Side-chain edits in a minibinder against a PIN domain-containing protein

The target is a PIN domain-containing protein from Comamonadaceae, possibly one domain of a longer chain. The site spans helices, strands and loops, with nonpolar patches alongside basic side chains.

Target sequence: MHPLVLDTNIVLDLLVFQDPAIGPLHLAINRGDLDWIATIGMRDELKRVLTYPAIITRLEKRAIQETHGTRLDPASAALQQFDALSRMLPAPGKAPVTCRDPDDQIFIDLAVAHQAMLLSKDRAVLCMKKRLLALSVIVSSAPIYESSGHR

Starting binder, 82 residues: SEEADREIDALEEEMKELMKEVGMALADRNLTEEDRRALEAMPALFLEHLIELQAALKAGDVPRGRAVYEDFRTRMLAKLPR

All structures and effects described here are computed predictions, and none has been measured experimentally.

Initially, binder helix 2 lays L47, L50 and I51 across a patch including target M117 and I138, while binder L57 and K58 meet target L133. On helix 1, D5, D9 and E12 form salt bridges with target K129 or K130. Each design modifies the baseline, the best binder so far, and its edits are discarded unless stated otherwise.

With E12->L + P43->E + F46->I + I51->E in place, the target is predicted to be engaged far worse than by the baseline. No reliable pose emerges. Removing the salt bridge to target K129 and placing acids against nonpolar target P24 and I138 could both contribute.

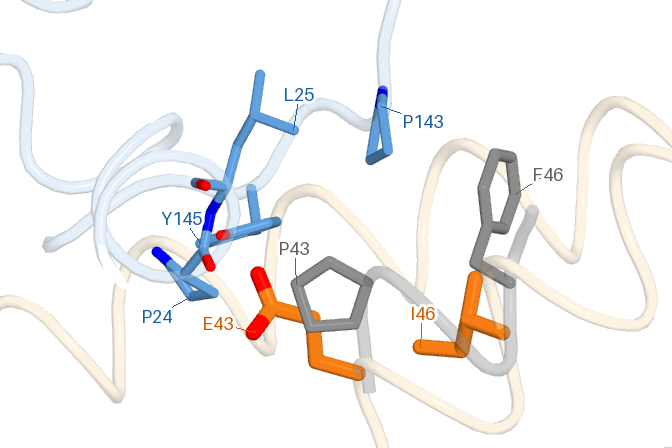
P43->E + F46->I overlaid on the earlier pose near target P24 and P143, with old side chains gray, new ones orange and target residues blue. The close-ups each come from a single predicted structure, whose polar contacts are dashed; a bond that most other predictions lack is treated as absent in the text.

The result for K20->D + E40->Y + L50->V + Q54->D is that predicted binding deteriorates sharply. The binder cannot be placed confidently. Tyrosine cannot keep the salt bridge to target R31, and valine may fall short of target M117 and I138.

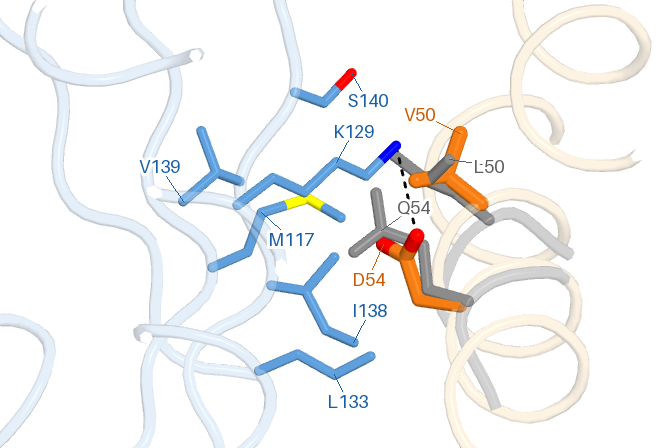
Q54->D + L50->V near target M117, I138 and V139.

D5->K + K16->L + M19->F + L26->R leaves modelled binding about level with the baseline. The pose differs, with L16 and F19 both settling against target I138, while positions 5 and 26 release target K130 and P24. New nonpolar packing may offset those losses.

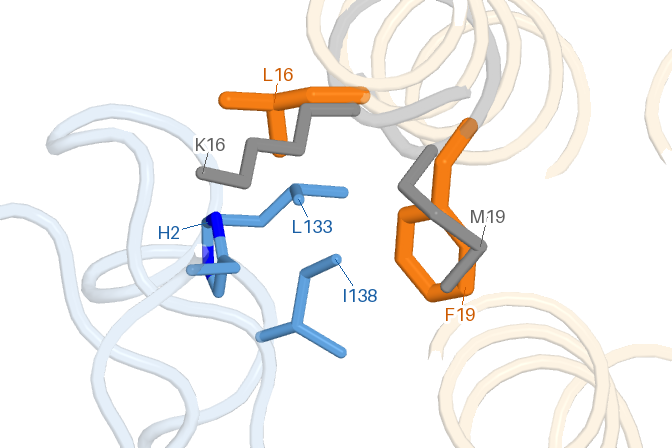
M19->F + K16->L near target H2, L133 and I138, with the old binder overlaid on the new pose.

For K20->R + E21->W + R37->W + L57->W, computed affinity is far lower. No dependable pose is found. Positions 21 and 37 had no stable target contact, whereas L57 rested on target L133, where tryptophan may be too bulky.

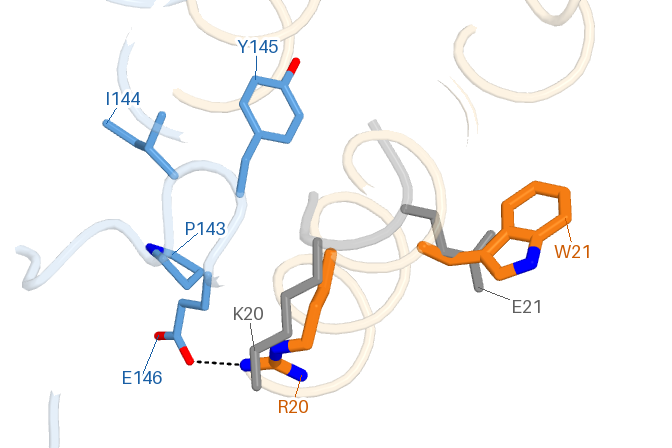
K20->R + E21->W near target I144 and Y145.

With E12->T + L26->V + I51->Y + Q54->D, predicted engagement is much weaker. The pose is uncertain, but threonine cannot form the salt bridge to target K129, and tyrosine may fit poorly where I51 met target H2, M117 and I138.

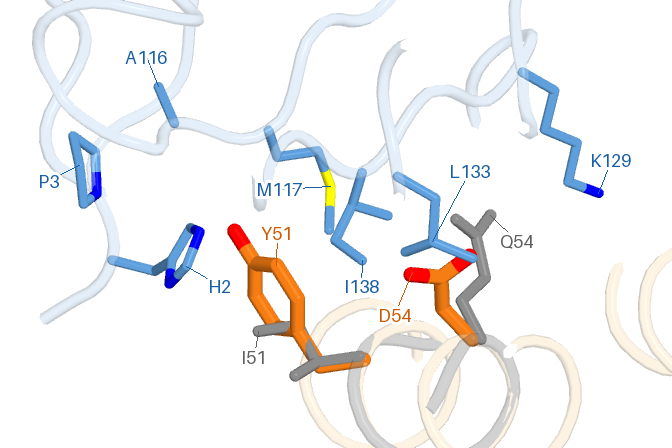
I51->Y + Q54->D overlaid on the earlier pose near target H2, M117 and I138.

Under E12->W + M19->V + L26->V + Q54->W, predicted binding deteriorates greatly. The binder has no reliable placement. Losing the charge pairing with target K129 and glutamine's hydrogen bond to the target V139 backbone may contribute.

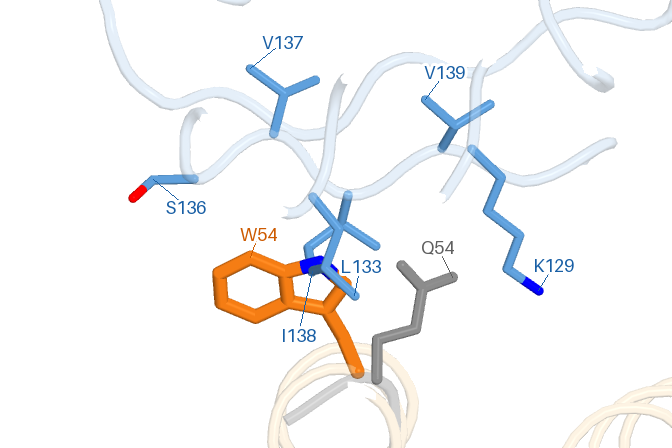
Q54->W overlaid on the earlier pose near target L133, I138 and V139.

Q54->N on helix 2 raises modelled binding above the baseline. The shorter amide gives up the hydrogen bond to target V139 but touches target L133 as well as I138, and binder L57 gains target K129 and K130. Closer seating of the helix may outweigh the lost bond. This becomes the baseline.

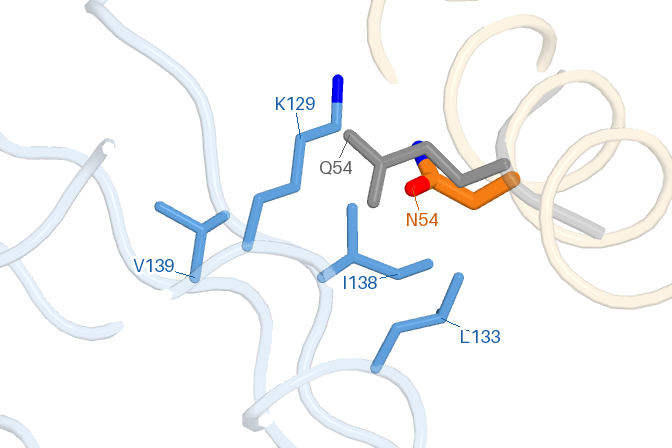
Q54->N near target L133, I138 and V139.

For I51->F + L57->W, computed affinity drops steeply. Both aromatics keep their predecessors' partners, including target I138 and L133, while binder K16 loses a hydrogen bond to target S140. The contacts explain little, though excess bulk is plausible.

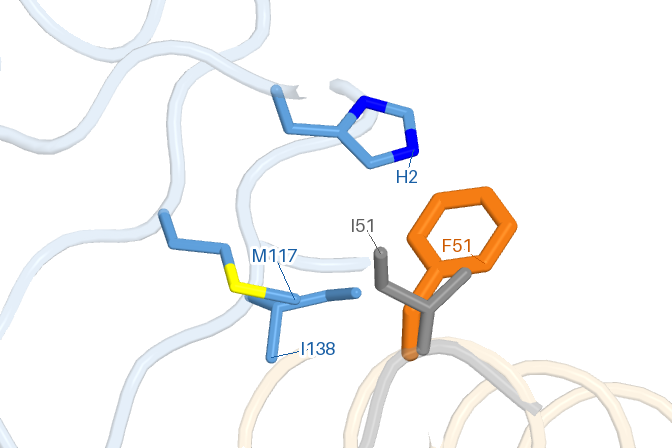
I51->F near target H2, M117 and I138.

With F46->L + I51->R, the target is predicted to be held far less well. L46 still meets target P143. R51 hydrogen-bonds to target H2 but leaves M117, and binder L50 loses target I138, suggesting that a long, charged side chain disrupts this nonpolar patch.

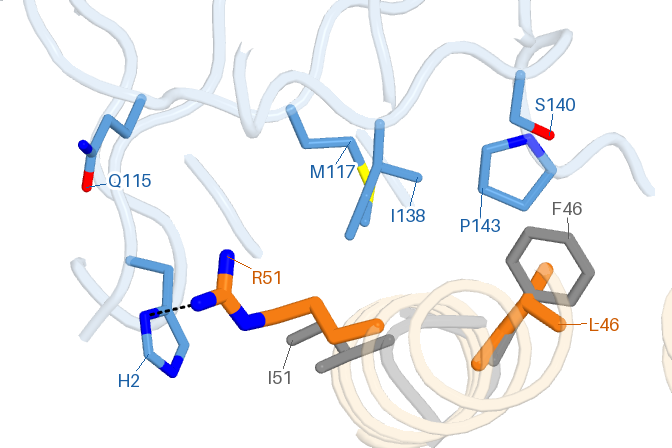
I51->R + F46->L near target H2, M117 and P143.

The result for D5->E + L50->A is a large deterioration in predicted binding. No trustworthy pose results. Position 5 keeps its charge, so the likelier cause is alanine's inability to cover target M117 and I138, although neither edit is isolated.

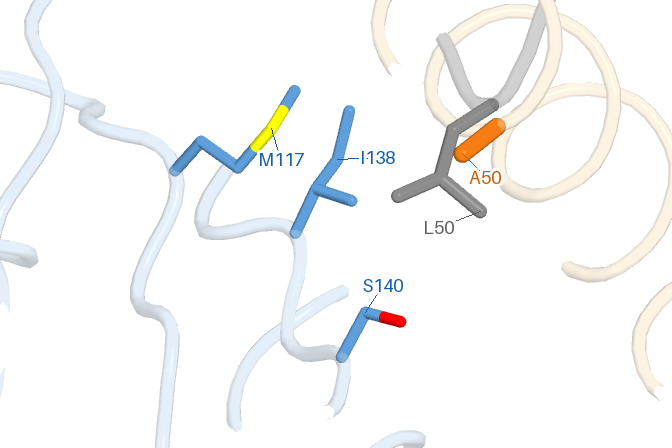
L50->A overlaid on the earlier pose near target M117 and I138.

K20->M + A27->T on helix 1 leaves modelled binding essentially flat. Methionine rests against target Y145, which lysine only grazed, and T27 brushes target P20. Losses elsewhere, including binder I51 against target M117, may cancel any gain.

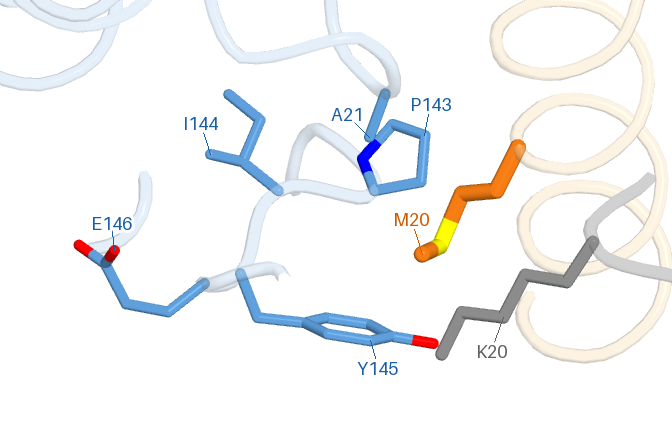
K20->M near target Y145 and E146.

For M19->L + E33->P + R37->A + P63->E, computed affinity rises. L19 keeps methionine's contact with target P143 and adds target P24, spanning two nonpolar rings. The other positions make no lasting target contact but could affect the binder's fold, so credit cannot be assigned. All four edits enter the baseline.

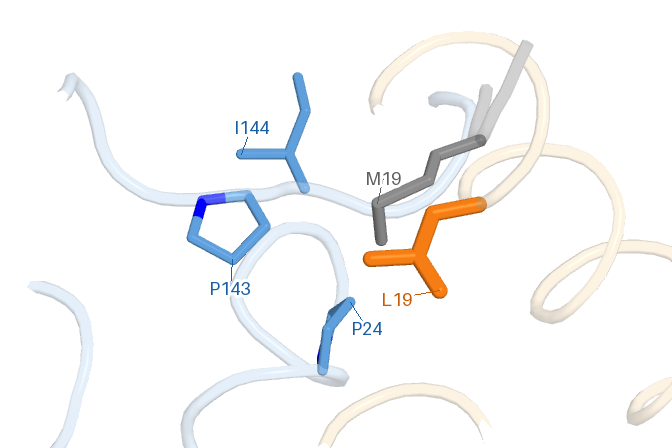
M19->L near target P24 and P143.

With L57->R in place, predicted engagement is far poorer. Leucine lay against target K130 and L133, whereas arginine only skims target M1 in a different pose. A positive charge probably suits this lysine-flanked nonpolar spot badly.

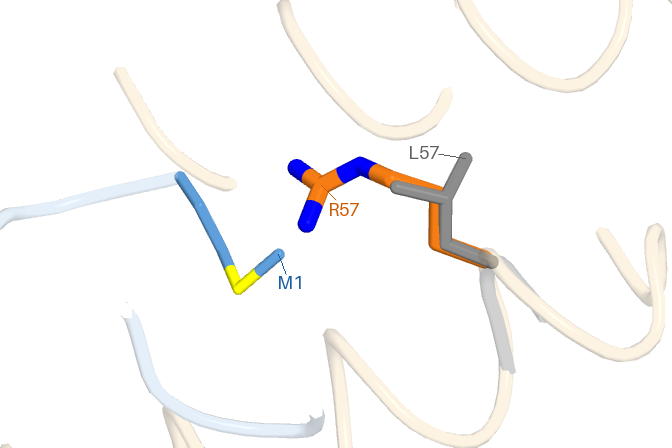
L57->R near target M1, with the old binder overlaid on the new pose.

Under E40->N, predicted binding deteriorates. Asparagine still touches target L27, but the pose shifts and helix 1 loses contacts with target P24, S140 and I144. Glutamate's length, or its charge near target R31, may help orient the binder.

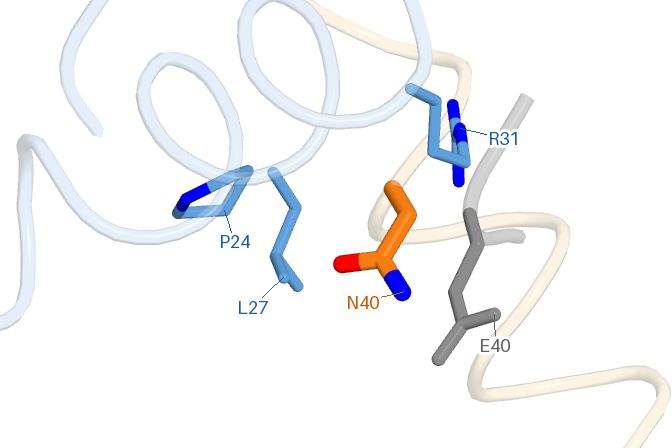
E40->N near target L27 and R31.

L19->Q + P33->E + E48->R + F72->Y takes modelled binding below the baseline. Of these positions only 19 contacts the target, exchanging target P24 and P143 for Y145. A polar amide may suit the prolines less well than leucine, though the other edits could matter.

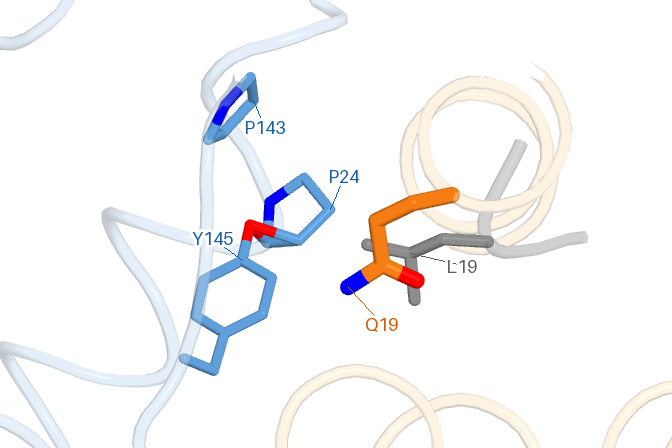
L19->Q near target P24, P143 and Y145.

For K16->S + K20->Y + A41->Q + P43->M, computed affinity falls sharply. Serine loses lysine's hydrogen bonds to target S140 and S141, and position 20 moves from target I144, Y145 and E146 to A21 as the pose shifts. New packing around target P20 apparently fails to compensate for releasing that loop.

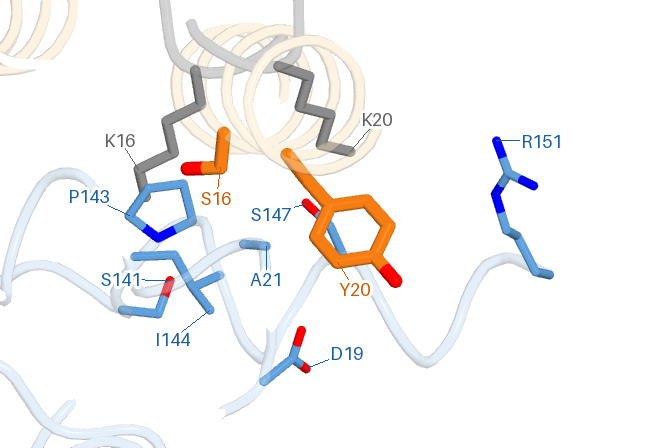
K20->Y + K16->S near target A21, S141 and I144.

With V22->E, the target is predicted to be engaged less well. Valine lay against target Y145, while glutamate finds no steady partner and binder K16 loses its bond to target S140. The aromatic ring probably favors a nonpolar neighbor here.

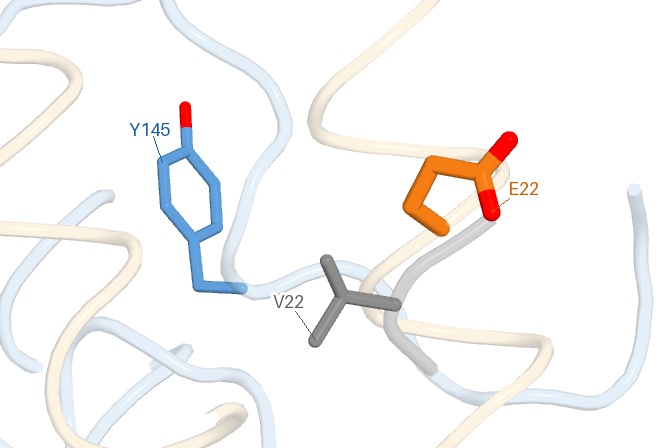
V22->E near target Y145.

The result for M24->Y + A41->E is that predicted binding improves. Methionine only grazed target E146, but tyrosine hydrogen-bonds to target D19 and lies against P20 and A21. Position 41 still just brushes target R31, and binder D9 loses its salt bridge to target K129. Tyrosine's ring and hydroxyl plausibly explain the gain, though the edits are not separated. Both enter the baseline.

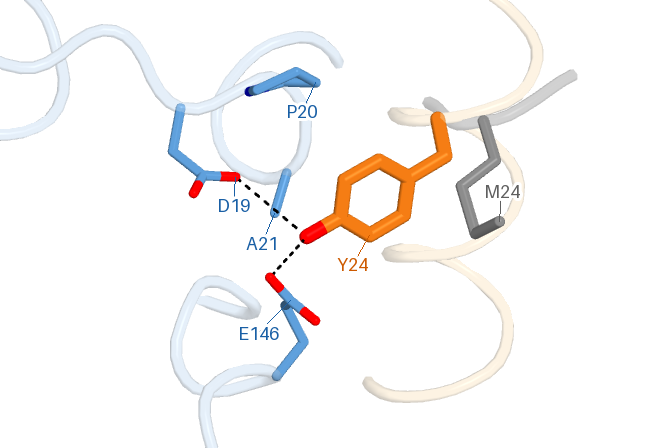
M24->Y near target D19, P20 and A21, with the old binder overlaid on the new pose.

K16->E + E17->Q sends modelled binding far below the baseline. E16 loses lysine's contacts with target S140, S141 and P143, the pose shifts, and binder Y24 loses its bond to target D19. Position 17 has no stable contact either way, which suggests the charge reversal is responsible.

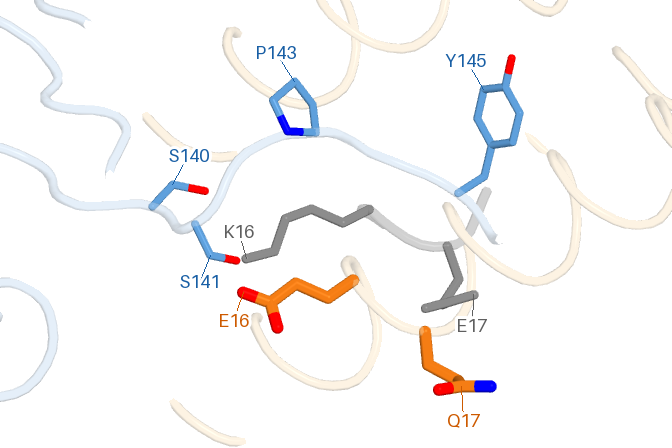
K16->E + E17->Q near target S140, S141 and P143.

The best design overall carries M19->L + M24->Y + E33->P + R37->A + A41->E + Q54->N + P63->E. Its interface is modelled confidently, and it is predicted to bind far better than the starting binder.

Final sequence: SEEADREIDALEEEMKELLKEVGYALADRNLTPEDRAALEEMPALFLEHLIELNAALKAGDVERGRAVYEDFRTRMLAKLPR

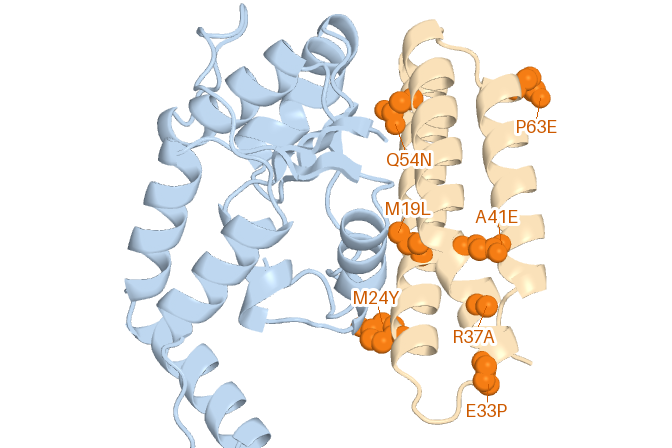
The final complex, with the target pale blue, the binder pale orange and side chains that differ from the start as orange spheres.

The predictions favor an aliphatic face on binder helix 2, with L47, L50 and I51 covering the patch around target M117 and I138, and L57 against target L133. The same helix does better with a short amide at 54 and with glutamate at 40, near target L27 and R31. On helix 1, the favored design pairs acids at 5 and 12 with target K130 and K129, and lysine at 16 with target S140 and S141. It also places leucine at 19 between target P24 and P143, and tyrosine at 24 beside target D19 and P20.

Single edits argue against arginine at binder position 57, glutamate at 22 and asparagine at 40. With less certainty, combined edits argue against aromatic or charged residues at 51, tryptophan at 57, smaller side chains at 50, and serine or glutamate at 16.